User: The target is a DUF427 domain-containing protein from Pseudomonadota: MSKSPGHQQWPEHKVQEQHLDQRVQVEINDEVVTESNDVIKVDEDHCPSRYYFPRSDVRMDKLEQSPATTKCPFKGAAHYYHLNLGDKKFEDAVWTYEEPYEEHRELKDRLAFYDDKFPDIHIELGYQE
The starting nanobody is: QVQLVESGGGSVQAGGSLRLSCAASGQTSPLLILGWFRQAPGKEREGVAALDSFDGTTYYADSVKGRFTVSLDNAKNTVYLQMNSLKPEDTALYYCAALHEYYPDKLAAEDYKYWGQGTQVTVSA

Here is the predicted structure of the unmutated complex.
Amino acid sequence: MSKSPGHQQWPEHKVQEQHLDQRVQVEINDEVVTESNDVIKVDEDHCPSRYYFPRSDVRMDKLEQSPATTKCPFKGAAHYYHLNLGDKKFEDAVWTYEEPYEEHRELKDRLAFYDDKFPDIHIELGYQE
Amino acid sequence: QVQLVESGGGSVQAGGSLRLSCAASGQTSPLLILGWFRQAPGKEREGVAALDSFDGTTYYADSVKGRFTVSLDNAKNTVYLQMNSLKPEDTALYYCAALHEYYPDKLAAEDYKYWGQGTQVTVSA
Repeated sequence: MSKSPGHQQWPEHKVQEQHLDQRVQVEINDEVVTESNDVIKVDEDHCPSRYYFPRSDVRMDKLEQSPATTKCPFKGAAHYYHLNLGDKKFEDAVWTYEEPYEEHRELKDRLAFYDDKFPDIHIELGYQE
Repeated sequence: QVQLVESGGGSVQAGGSLRLSCAASGQTSPLLILGWFRQAPGKEREGVAALDSFDGTTYYADSVKGRFTVSLDNAKNTVYLQMNSLKPEDTALYYCAALHEYYPDKLAAEDYKYWGQGTQVTVSA
């Protein structure tokens, strides 16, 4: 199993995936955008925790594809969506890895939200099942 | 502990050039994006230029495109801002900044985690 380009250069940089036992909910201005029992939490050194949701649990009708991309040397190329709720638009607030590097293959096609950048986005963890 | 130390600021007449340096030290993880920001008196801090340290891609504010060049010397862990054809409106305190994570807008100051102390650039008419 090959290491990502980033991990080859920085082997001590940790990117840890954890499948959560909890229900996780994303709420924006009193509207639930997603609720899932199948969430992967990612803890990356020096980064905020990120929560990756399966697309089947997300209100995809609220997402508008963005031309924005980034390329993480540890996880791969990210593609972005705008999030539209009522008359509000959260530009590039959601991302996905369509072809993550092999060591992070479980993130494929999952969606994550910038709750640190957009204070109206609230990620709430429920009780463990 | 990550430290960013700027140098190379000063006074110059309009049309002149300056080169700013930012030395990075203390990182235990890669600094993926390195950026230059500036703040003039009474104005908000604004993005000037940024560089992706992994693939070399550069980003510029429209106001400096074609005049400023950002570059990185990996061996010295130092990012540079070459400023040519300087104008009085370029007068500001210039900051180096860095990130461990990617965001779509490389010139958004609110996304940057580490900041230097700033170096003053003054351009006289």
How does it sit?

Model: All structures and binding effects here are inferred by computation, not observed. Numbering runs sequentially along each chain. CDR1 meets target W10, H13, H46, P73 and F74, while CDR2's F54 touches target P5 and P73. CDR3 spans target T70 to P73, Y80, D92 and Y114, and its E101 and D111 form salt bridges with target R50 and K117, respectively.

User: What happens with F54L/P104M?

Model: It scores below the starting design. In CDR2, leucine keeps target P73 but loses P5. In CDR3, methionine keeps target Y80 and D92 but loses Y114. Both substitutions remove a ring, and either could be responsible.

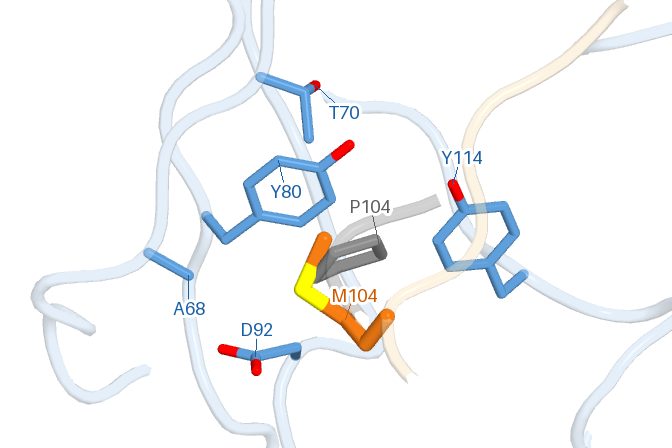
P104M near target Y80, D92 and Y114, with the old side chain gray, the new one orange and target residues blue. Here and below, any dashes link polar atoms that lie close in one sampled model; the discussion ignores those that don't recur across predictions.

User: And S29D/Y102W?

Model: The score is about level, so the start remains the current lead. CDR1's aspartate gives up a hydrogen bond to target H13 and touches W10 instead. CDR3's tryptophan loses target C72 and P73 but hydrogen-bonds to the K71 backbone. Gains may offset losses.

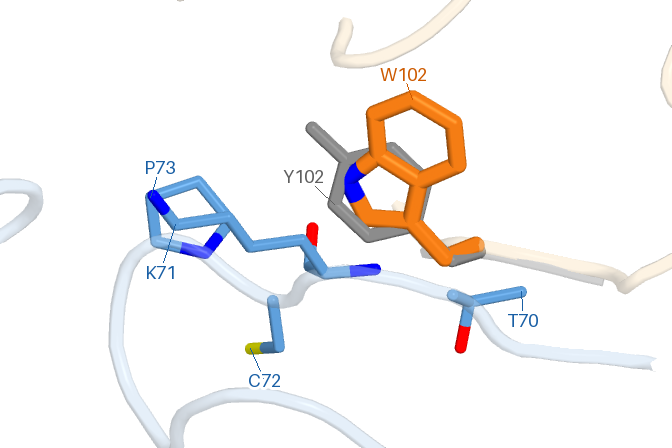
Y102W beside target T70, K71, C72 and P73.

User: What about P104A alone?

Model: Predicted affinity decreases. Like methionine, alanine retains target Y80 and D92 but loses Y114. Proline's compact ring probably suits this aromatic patch, and may also hold CDR3 in shape.

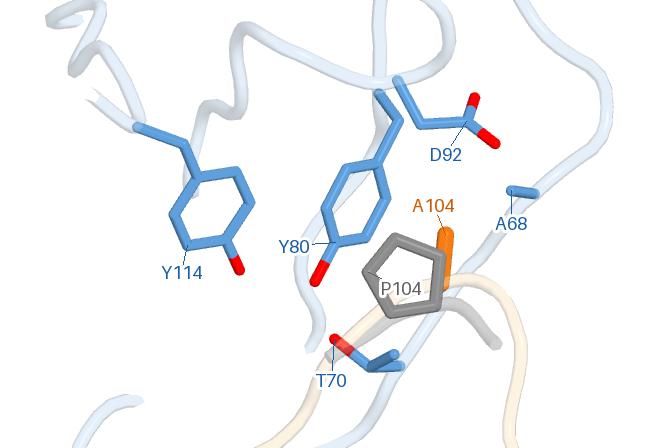
P104A near target Y80, D92 and Y114.

User: How does S29D/D111S fare?

Model: Predicted affinity is essentially unchanged. Aspartate again trades target H13 for W10, while serine drops the salt bridge and only grazes target K117. That bridge seems dispensable in this combination.

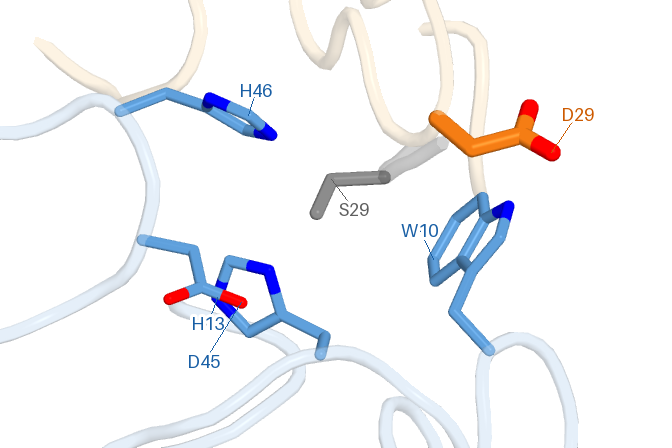
S29D with target W10, H13, D45 and H46.

User: What does F54N/Y103W do?

Model: The modelled interface deteriorates. Asparagine loses target P5 and scarcely reaches P73. In CDR3, tryptophan adds contact with target D92, K117 and F118 but lacks tyrosine's hydrogen bonds to R50 and D116. The two effects cannot be separated.

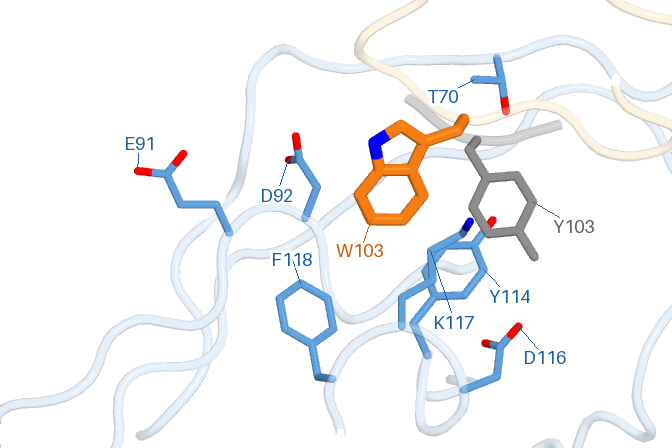
Y103W among target D92, Y114, D116, K117 and F118.

User: And L32Y/D111E?

Model: This pair is inferior by the score. CDR1's tyrosine leaves target P73 for F74 and a hydrogen bond to E44, while binder F54 loses target P5. Glutamate preserves the bridge to target K117, so the bulkier residue at 32 is a plausible but unproven cause.

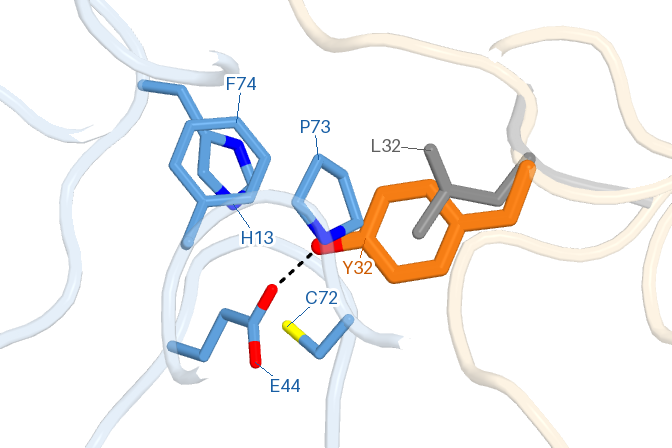
L32Y near target E44, P73 and F74.

User: What comes of P30I/F54N?

Model: It is far less likely to bind, by the model. Binder P30 normally rests against target W10, H13 and F74, and F54 against P5 and P73. Replacing both may remove neighboring supports, but the predicted placement is too uncertain to describe new contacts.

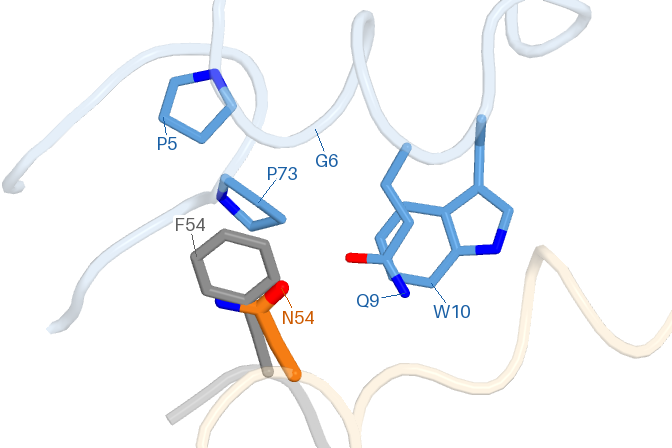
F54N with target P5, Q9, W10 and P73.

User: How about S29R/D111L?

Model: It scores roughly alongside the current lead. Arginine moves from target H13 to W10, as aspartate does, suggesting that charge matters little at 29. Leucine still touches target K117, without a salt bridge.

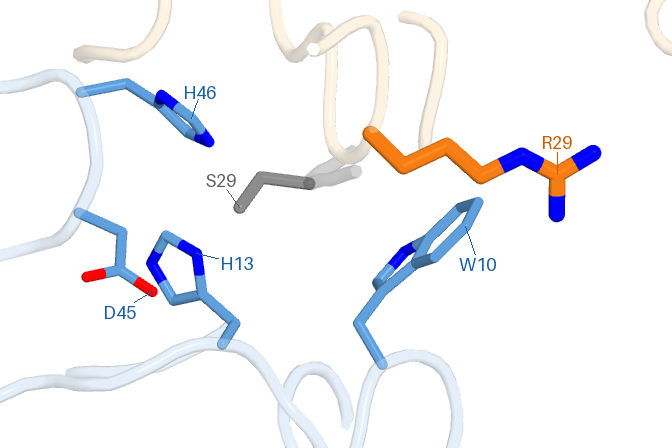
S29R with target W10, H13, D45 and H46.

User: What about Y103F alone?

Model: The model sees no real difference. Removing the hydroxyl eliminates hydrogen bonds to target R50 and D116, while the ring stays against Y114. Those bonds apparently add little, perhaps because water serves these charged groups equally well.

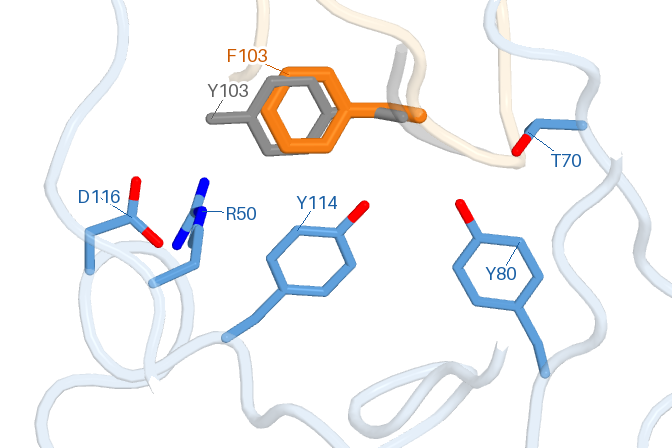
Y103F near target R50, Y114 and D116.

User: What does L99N do?

Model: Predicted affinity increases, making this the current lead. Neither side chain at this CDR3 position touches the target consistently. Binder P104 gains target A68 and T70, while Y102 loses target C72 and P73. The contacts offer no clear explanation, though the loop may settle differently.

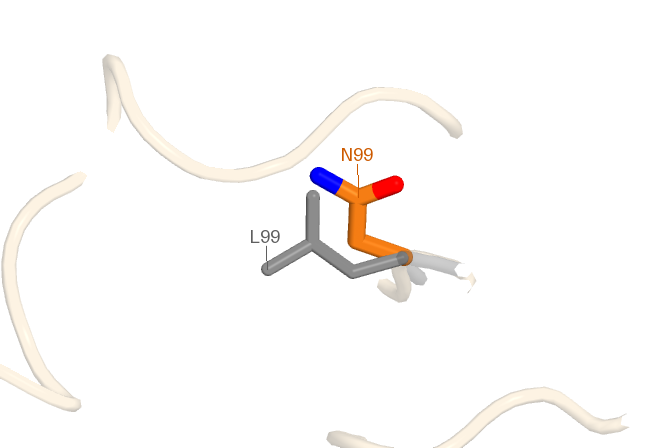
L99N, with no target residue close enough to draw.

User: On that background, what about D52N/H100Y?

Model: The modelled interface improves, and both substitutions carry forward. CDR2's asparagine brushes target K71, where aspartate has no lasting contact. CDR3's tyrosine lies against target H46 as histidine does, possibly offering more surface. Binder K106 also gains a hydrogen bond to the target's T69 backbone. Neither substitution can be credited alone.

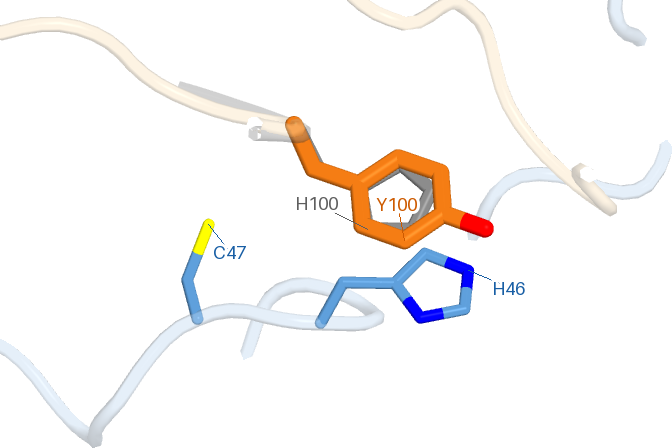
H100Y beside target H46 and C47.

User: And Y103H/K106T?

Model: This is superior by the score and becomes the current lead. Histidine keeps target Y114 and K117, exchanging the D116 hydrogen bond for one to D92's backbone. CDR3's threonine lets go of target T69. Binder N52 and Y102 gain hydrogen bonds to the target's K71 backbone and Y114, respectively. The pair may seat the loops more closely.

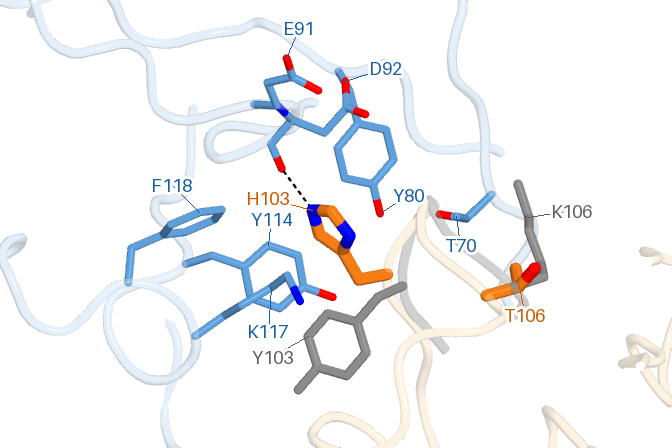
Y103H/K106T with target D92, Y114, K117 and F118.

User: What happens with P30Y/Y100Q?

Model: It scores below the current lead. Tyrosine at 30 adds target H13 and P73, but binder T28 and S29 lose hydrogen bonds to target H46 and H13, respectively. Glutamine still meets target H46, without an aromatic face. Either a displaced CDR1 or that missing ring could explain the drop.

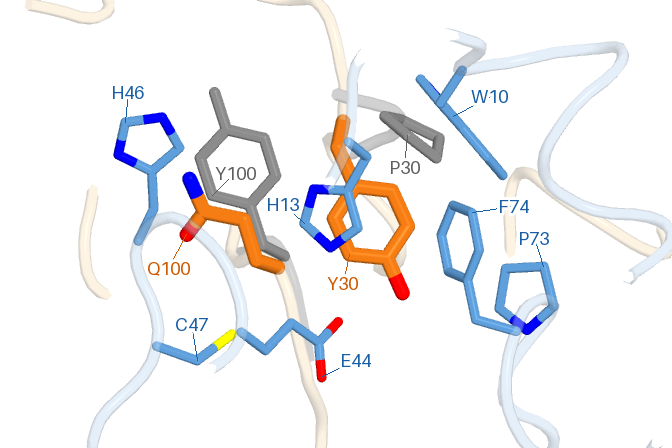
P30Y/Y100Q near target W10, H13, H46, P73 and F74.

User: How does S29A/N52F compare?

Model: Predicted affinity decreases sharply. Alanine cannot make serine's hydrogen bonds to target H13 and H46. Phenylalanine touches target K71 but loses the bond to its backbone, and binder Y102 loses its bonds to target K71 and Y114. Earlier tolerance at 29 points toward N52F, though alanine is never tested alone.

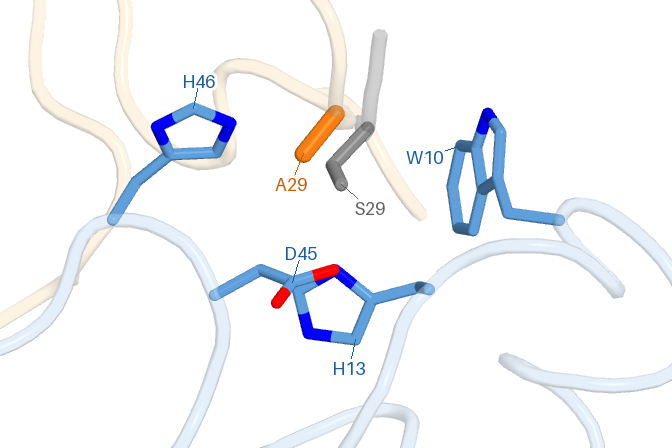
S29A with target W10, H13, D45 and H46.

User: And L32F/D111N?

Model: It is far inferior by the score. Phenylalanine keeps target P73 and adds F74, but binder P30 loses target F74, and N52 its bond to target K71. Asparagine forfeits the bridge to target K117. Since earlier variants tolerate losing that bridge, crowding at 32 seems likelier, without being isolated.

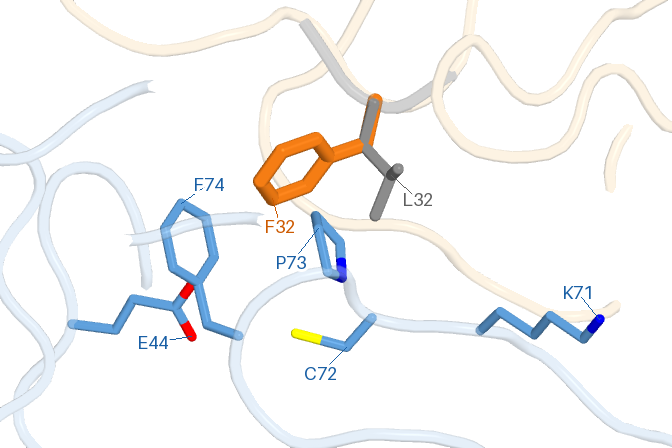
L32F near target K71, C72, P73 and F74.

User: Which design comes out best overall?

Model: The one carrying D52N/L99N/H100Y/Y103H/K106T, which scores far above the start and has a confidently predicted interface: QVQLVESGGGSVQAGGSLRLSCAASGQTSPLLILGWFRQAPGKEREGVAALNSFDGTTYYADSVKGRFTVSLDNAKNTVYLQMNSLKPEDTALYYCAANYEYHPDTLAAEDYKYWGQGTQVTVSA

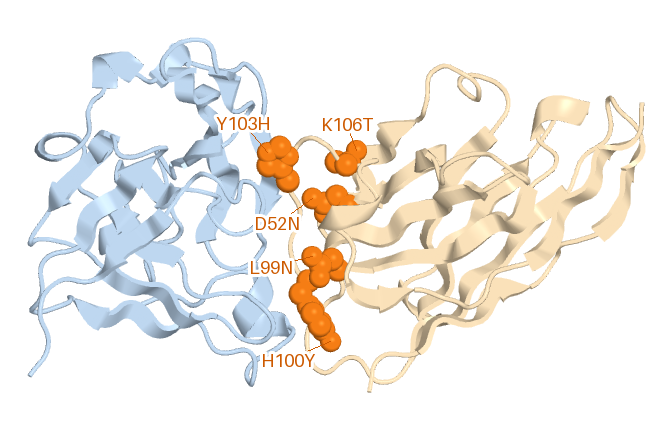
The final complex, with the target pale blue, the binder pale orange and side chains differing from the start as orange spheres.

User: What does this target want from a binder?

Model: The predictions favor compact prolines at binder 30 and 104, against the target's W10/F74 and Y80 patches, with L32 and F54 covering target P73. They favor polar partners for the target backbone: N52 and Y102 for K71, and H103 for D92. The best design also has polar N99 and T106 off the interface, aromatic Y100 against target H46, and acidic D55, E101 and D111 paired with target K71, R50 and K117, respectively.

Binder 29 and 111 accept varied chemistry in some pairings, and 103 needs no hydroxyl. The predictions argue against replacing P104 and, less certainly because the substitutions come in pairs, against replacing P30 or F54 or putting aromatic bulk at 32 or 52.